# Side-chain replacements in a minibinder against FliS

The target was the bacterial flagellar export chaperone FliS.

Target sequence: MNYNASMRQYLNDDINAKTTSLDPHKIIEEVLKDLKKNMETLAYSIDHEPVISSIKSNSFSKSLTAIYILQSSLNFDDGEEIATNLFNIYEFCKNGIMKGFTKRDSKLIYDAIPPIDEILDGWKQIK

Starting binder: MSEEEIDELIEEVLKLPESELTRAFQALIQEAAEILAESEDEEEAERVLEKIYDRFLEAYRKKRKR

In silico complex, binder last:
Amino acid sequence: MNYNASMRQYLNDDINAKTTSLDPHKIIEEVLKDLKKNMETLAYSIDHEPVISSIKSNSFSKSLTAIYILQSSLNFDDGEEIATNLFNIYEFCKNGIMKGFTKRDSKLIYDAIPPIDEILDGWKQIK
Amino acid sequence: MSEEEIDELIEEVLKLPESELTRAFQALIQEAAEILAESEDEEEAERVLEKIYDRFLEAYRKKRKR
Repeated sequence: MNYNASMRQYLNDDINAKTTSLDPHKIIEEVLKDLKKNMETLAYSIDHEPVISSIKSNSFSKSLTAIYILQSSLNFDDGEEIATNLFNIYEFCKNGIMKGFTKRDSKLIYDAIPPIDEILDGWKQIK
Repeated sequence: MSEEEIDELIEEVLKLPESELTRAFQALIQEAAEILAESEDEEEAERVLEKIYDRFLEAYRKKRKR
């Protein structure tokens, strides 16, 4: 329950959309799409924006927040192996986002996007 | 800002109800990112951001622990 509430709040804040009618599966799909979008914006901004950039800091904070929500929402009780694999993938993406931001290295962020795409594709198939 | 001051700030924010933790996390990360954008010490900047992330992740799971 709190997982859905936190994800709905994040999506409402980030994309200014009303998500109260979306089912939990669609909510997670939208968080994943939002994560990818913010990672792409961040990586592009590292290469094209000044050192001080609200676009860069905003996309960074949103990317990390989406990862935080996704990683903290994992349920290890019903699928420990799957949850552990997802936890590790989110950890890899978190590290890529953090290192890419602090080192100003867009490649580390771009390299973390394909794993998110794979999760998103797999998530859509479960529906 | 000293290590102790950072730890105290995180602990104060983590006293918020679970329903407010996501917005608090985002706000704190946003603020840290803006301060650290000019940092010449990349490893320290990463360490500060990682500390915030790990503390929030740990706290969130503790509030939901069954």

Every structure and outcome below was predicted by computer, and none was tested in the laboratory.

## I29->P + E46->D + L49->M

This variant of the starting binder, the first template, gave a large predicted loss. Binder I29 had rested against target F60, S61 and L64, binder L49 against target F60 and M98, and binder E46 had paired with target K99. Afterwards, the binder could not be placed reliably. Proline lacks the backbone NH that a helix needs, so P29 may have disrupted the second helix.

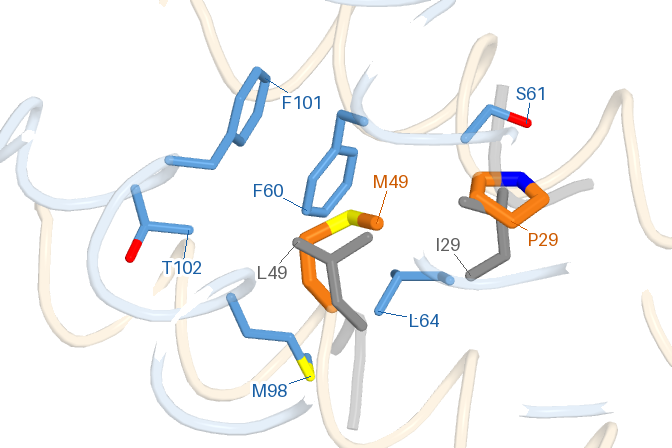
I29->P and L49->M near target F60, L64 and M98, with old side chains in gray, new ones in orange and target residues in blue. In every panel, a dashed line is a polar contact in that particular model; only those that persist from model to model count as bonds in the text.

## I29->V + E50->K + Y60->F

These replacements left the prediction essentially unchanged, and the template stayed. The smaller binder V29 kept isoleucine's partners. Binder K50 gave up the salt bridge to target K94 and put a positive charge near target K99, while binder F60 traded target Y68 for Y3. Apparently that salt bridge was dispensable, unless another change compensated.

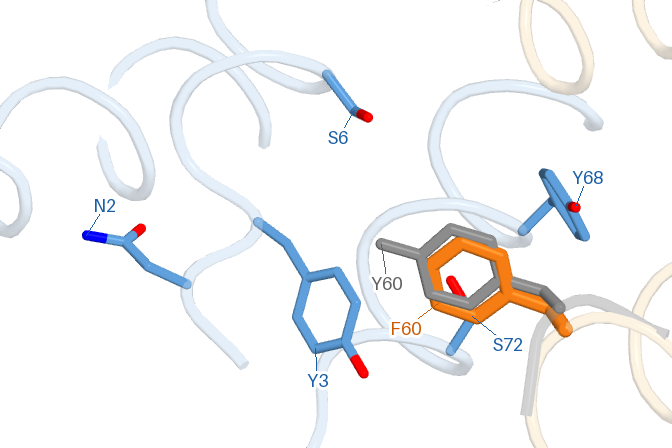
Y60->F near target Y3, Y68 and S72.

## A33->G + A45->V + E46->P + E50->R

The outcome was a predicted loss. Without alanine's methyl group, binder G33 only grazed target F60 and F101. Binder V45 lost hold of target T102, and the salt bridges from binder positions 46 and 50 to target K99 and K94 vanished. Glycine and proline both tend to destabilize helices, which may have compounded the damage.

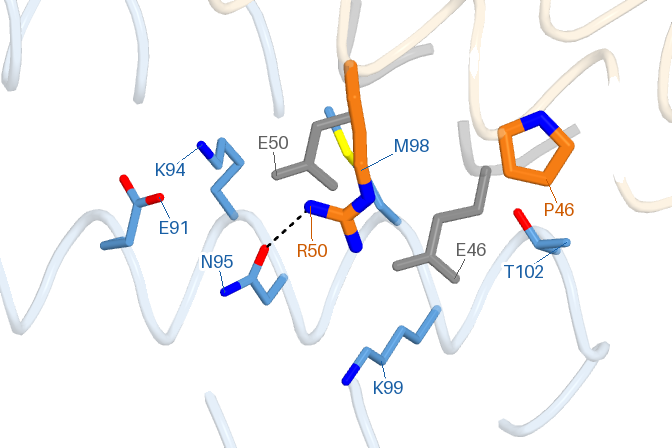
E50->R and E46->P near target K94, M98, K99 and T102.

## E18->I + R23->P + A37->M + E50->R

Together, these produced a predicted gain and became the new template. Binder A37 had offered just a backbone hydrogen bond to target R104. Methionine kept it and extended its flexible, nonpolar chain to target I52, S53, S57 and F101, a plausible source of the gain.

Binder R50 exchanged the salt bridge to target K94 for a hydrogen bond to N95, despite the positive charges nearby. Binder P23 gave up arginine's links to target Q9 and D13, and position 18 made no lasting contact before or after. No replacement could be credited alone.

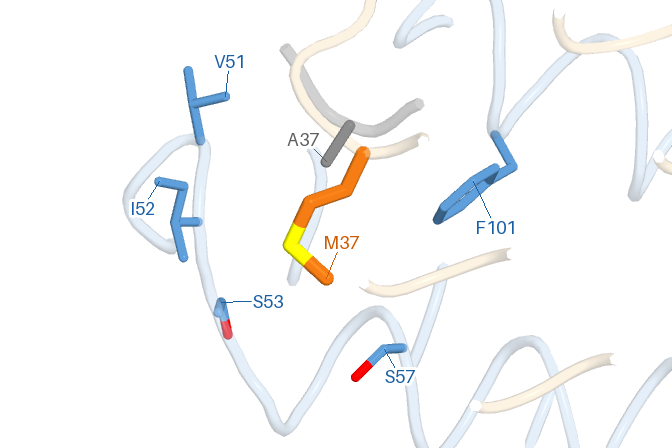
A37->M near target I52, S53, S57 and F101.

## T22->V + F25->T + M37->N

A large predicted loss followed. Binder F25 had covered target L64, T65 and Y68, whereas the small threonine only brushed Y68, which binder V22 no longer reached. Binder N37 hydrogen-bonded to the backbone of target V51 but abandoned I52, S53 and S57. The new bond probably could not repay so much lost packing.

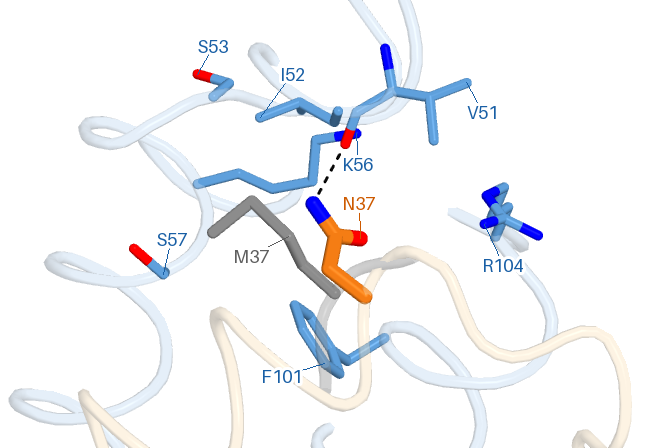
M37->N near target V51, I52 and F101.

## F25->W + A27->V + E34->R + R64->G

This combination brought a large predicted loss. Binder W25 kept phenylalanine's partners and added a hydrogen bond to target T65, while positions 27 and 34 remained marginal. However, binder G64 lost arginine's hydrogen bonds to the backbone of target S72 and L74, and binder Q30 separated from target S57. The bulkier ring may have shifted the helix, but the contacts did not settle the cause.

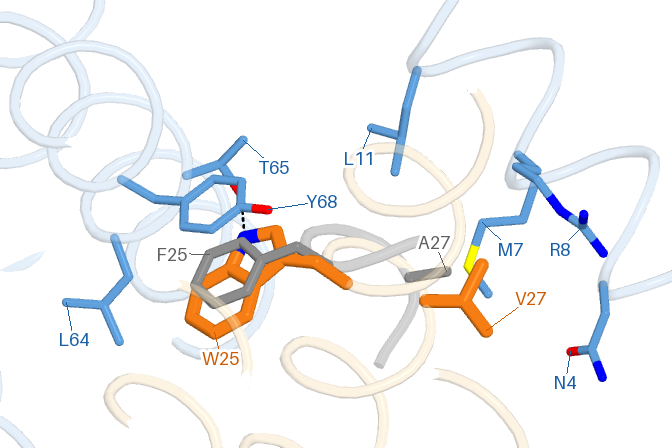
F25->W and A27->V, with target L64, T65 and Y68.

## A33->W + E46->W + R50->L

The variant showed a large predicted loss. Binder W33 reached target K56 and hydrogen-bonded to S57 but left F60, and binder Q30 lost packing against target S57 and S61. Tryptophan seemed too big for alanine's space. Binder W46 also forfeited the salt bridge to target K99, and L50 the hydrogen bond to target N95.

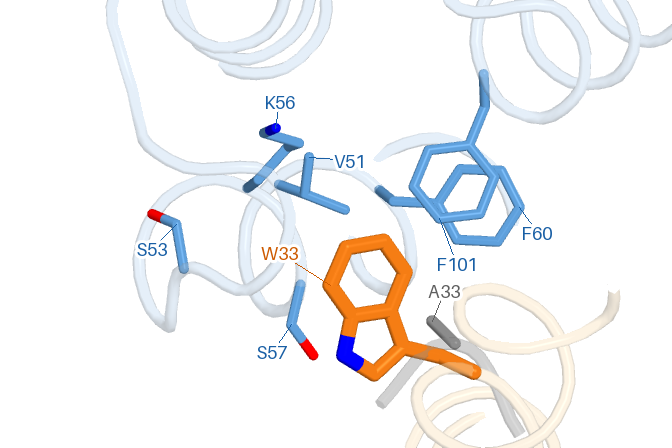
A33->W near target K56, S57, F60 and F101.

## F25->G + E46->F + L49->Q

Here the result was a large predicted loss. Glycine removed binder position 25 from the interface, and binder F46 lay against target K99 with no charge to pair with it. Binder L49 had met target F60, M98 and F101, but glutamine retained only F60. A polar amide likely suited this hydrophobic patch poorly.

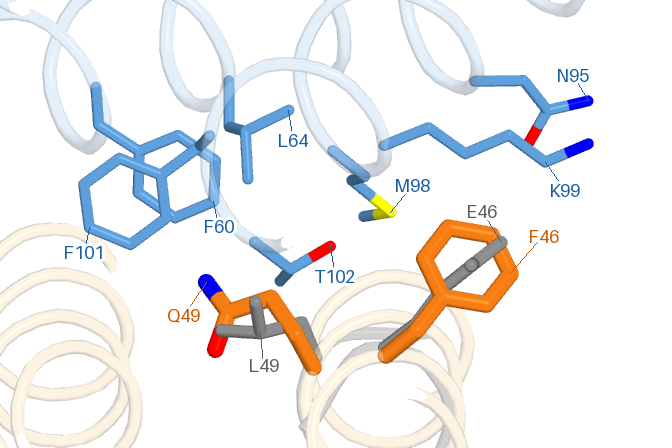
L49->Q and E46->F near target F60, M98, K99 and F101.

## T22->I + Q30->K + Y53->W

These replacements led to a predicted loss. Binder Y53 had hydrogen-bonded to target Q71 and the backbone of I67 and Y68. Tryptophan kept much of the packing but none of those bonds. Binder K30 likewise lost glutamine's bonds to target S57 and S61, while I22 swapped target Y68 for Y3 and S6. Packing alone seemed a poor substitute for well-placed polar groups.

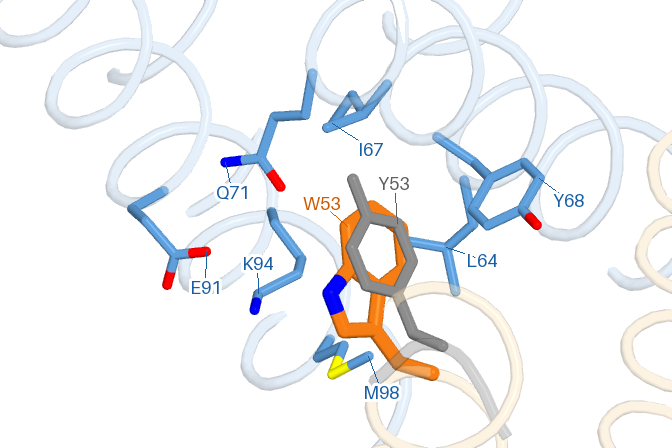
Y53->W near target I67, Y68 and Q71.

## L21->N + E34->R + D54->E

The variant registered a predicted loss. Binder E54 kept aspartate's charge, yet with its extra methylene it no longer formed the salt bridge to target K94. Binder positions 21 and 34 stayed peripheral, but Q30 detached from target S57, as in the earlier variant carrying R34. Either lost interaction could have mattered.

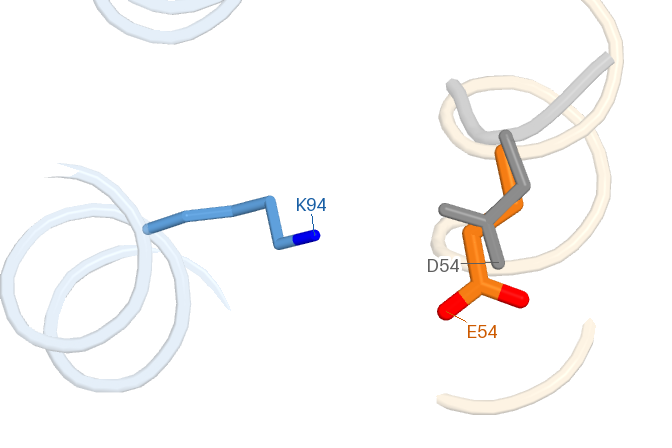
D54->E beside target K94.

## E20->W + A33->L + M37->N + L49->I

A predicted loss resulted. Binder L33 kept alanine's partners, but neighboring I29 and Q30 lost target F60 and S57, respectively, suggesting crowding. Binder N37 retained only a faint contact with target I52, and the beta-branched I49 no longer reached target F101. Binder W20, like the glutamate before it, made no stable contact.

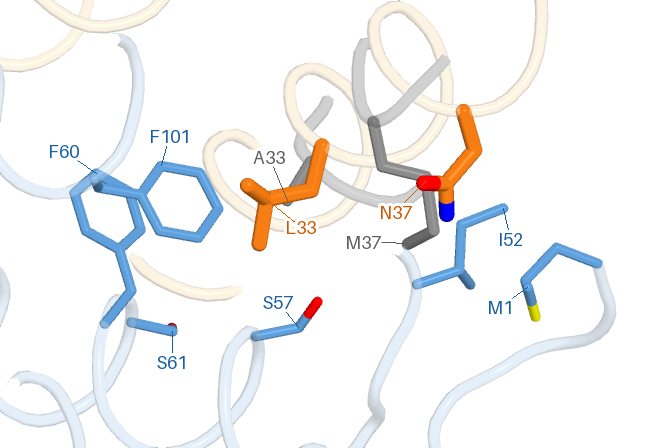
M37->N and A33->L near target I52, S57, F60 and F101, with the old binder superimposed on the new pose.

## L21->F + M37->Q + R50->M + F56->Y

This set came with a large predicted loss. Binder Q37 still met target I52 and F101 and bonded to the backbone of S53, but left S57. Binder M50 lost the hydrogen bond to target N95. Binder Y56 lost a backbone bond to target Y68, which F21 merely grazed. These modest changes did not readily explain the size of the loss.

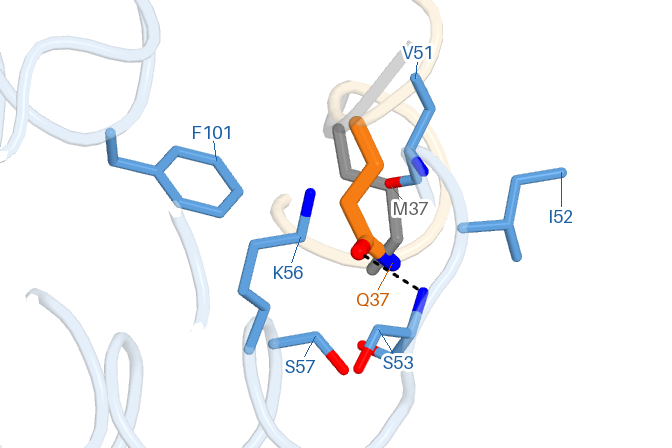
M37->Q near target I52, S53, S57 and F101.

## T22->S + A33->Y + M37->I + E42->T

The replacements yielded a predicted loss. Binder I37 was hydrophobic but packed only against target F101, suggesting that methionine's reach mattered too. Binder T42 lost glutamate's salt bridge to target K103, and S22 lost target Y68. Binder Y33 added contact with target K56, yet enlarging this position again accompanied a loss.

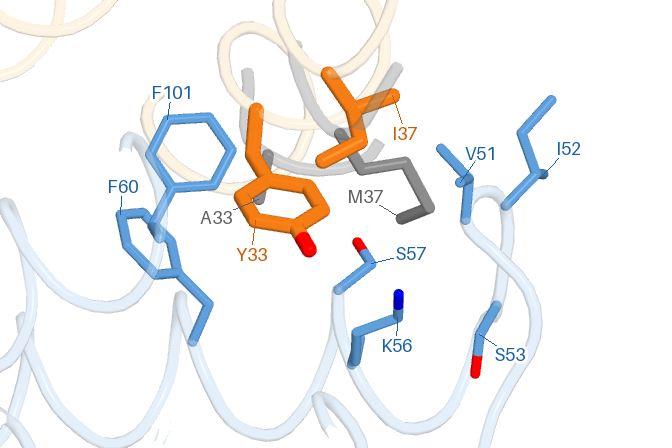
M37->I and A33->Y near target I52, K56, F60 and F101.

## L21->K + E34->L + F56->D

The outcome was a large predicted loss. Binder D56 still touched target Y68, but offered a carboxylate in place of an aromatic ring and lost the backbone hydrogen bond. That charge may also have disturbed the binder's own core. Binder K21 stayed peripheral, and L34 settled against target S57 while binder Q30 lost its bond there.

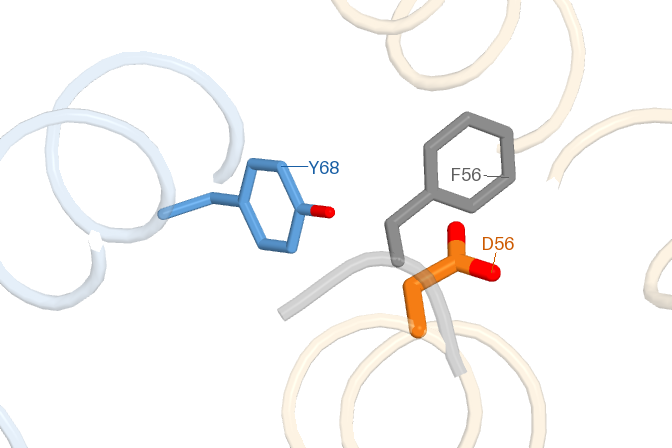
F56->D beside target Y68.

## E46->H + L49->K + Y53->F + R64->E

This variant suffered a large predicted loss. Binder F53 preserved tyrosine's packing but, lacking the hydroxyl, none of its hydrogen bonds. Binder K49 brought a charge to the hydrophobic patch, bonding to target T102 while leaving M98 and F101. Binder H46 lost the salt bridge to target K99, and E64 the bonds to the backbone of target S72 and L74. The damage was probably cumulative.

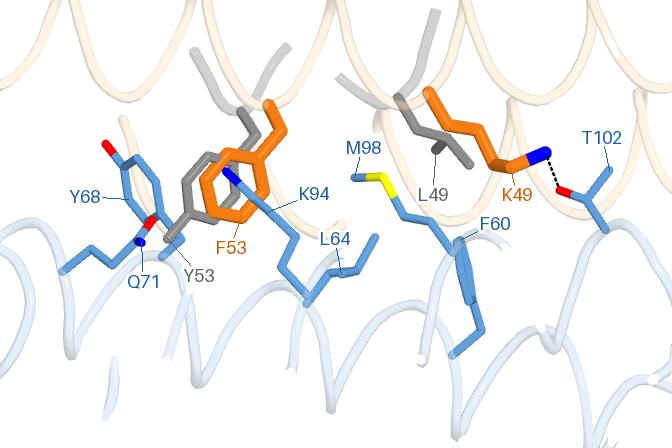
Y53->F and L49->K near target F60, Y68, Q71, M98 and T102.

## E20->Q + L21->S + E46->D

These changes amounted to a predicted loss, which the contacts scarcely explained. Binder D46 kept the salt bridge to target K99, S21 gained a hydrogen bond to target Y68, and Q20 stayed out of contact. Binder E42 did slip off target T102. Serine and aspartate favor helices less than the residues they replaced, so the cost may have been internal.

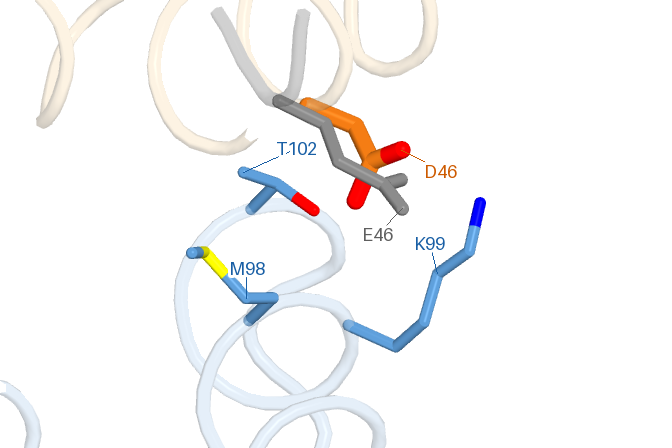
E46->D near target M98, K99 and T102.

## F25->Y + E34->N + E38->H + L49->W

The prediction showed no appreciable change, so the template was retained. Binder W49 kept target F60, M98 and F101 and added a hydrogen bond to T102, suggesting room for a larger ring. Binder Y25 and H38 kept their predecessors' partners, and N34 bonded to target S57. Lost contacts, including binder Y53's bond to the backbone of target Y68, may have offset these additions.

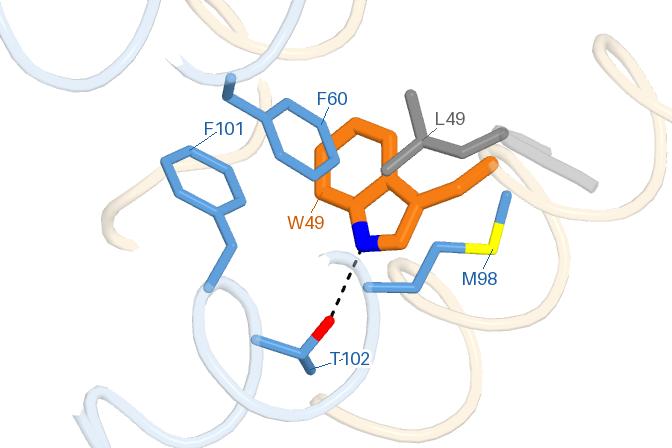
L49->W near target F60, M98, F101 and T102.

## L21->W + F25->L + E34->D

This combination delivered a predicted gain and became the template. The shorter binder D34 hydrogen-bonded to target S57, which glutamate had only skimmed. Binder L25 kept target Y68 but released L64 and T65, while W21 remained peripheral. Binder Q26 gained packing against target S61, and Q30 a hydrogen bond to target N58, although binder F56 and R64 lost bonds to target Y68 and S72. The second helix may have seated better, but no replacement was tested alone.

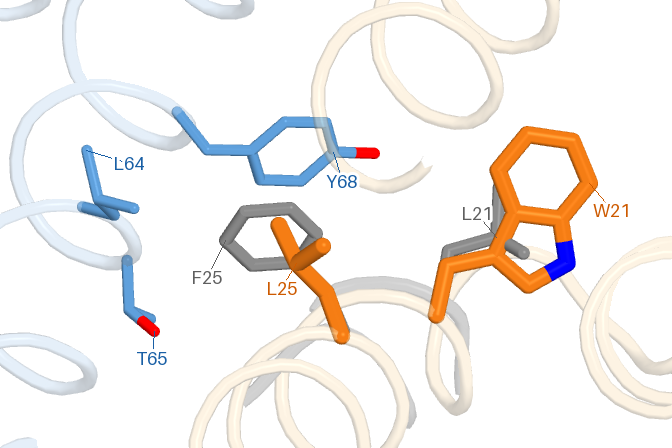
F25->L and L21->W near target L64, T65 and Y68.

## The final design

The best design carried E18->I + L21->W + R23->P + F25->L + E34->D + A37->M + E50->R. It represented a large predicted gain over the start, and its interface was modelled with confidence.

Final binder: MSEEEIDELIEEVLKLPISEWTPALQALIQEAADILMESEDEEEAERVLRKIYDRFLEAYRKKRKR

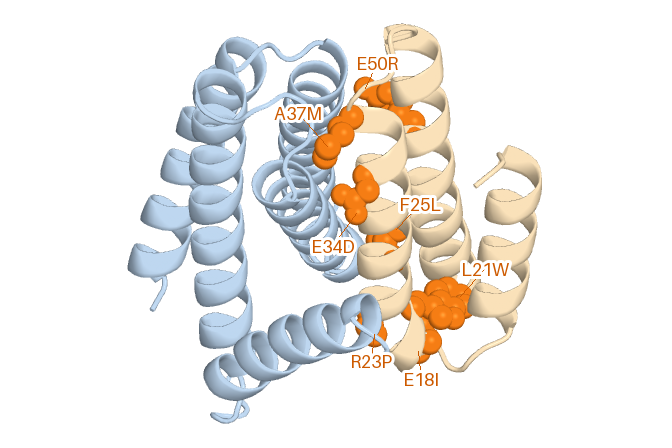
The whole final complex, with the target in pale blue, the binder in pale orange and side chains that differ from the start as orange spheres.

## What FliS wants from a binder

Because replacements always came in groups, these preferences are inferences. The predictions favored hydrophobic coverage of target F60, L64, M98 and F101, using isoleucine or valine at binder position 29, a small alanine at 33 and leucine at 49, where tryptophan was also tolerated. Methionine at binder position 37 bridged target I52 and F101. Around target Y68, they favored leucine at binder position 25, with phenylalanine or tyrosine workable, and phenylalanine at 56.

The favored polar contacts ran from binder Q30 and D34 to the target surface around S57, and from binder Y53 to target Q71 and the Y68 backbone. Binder E42, E46 and D54 paired with target K103, K99 and K94, respectively, whereas binder position 50 accepted a positive charge.

The predictions disfavored proline at binder positions 29 and 46, glycine or bulky residues at 33, and glycine, threonine or tryptophan at 25. They also disfavored glutamine or lysine at 49, losing the hydroxyl at 53, and every alternative tried to E46 or M37.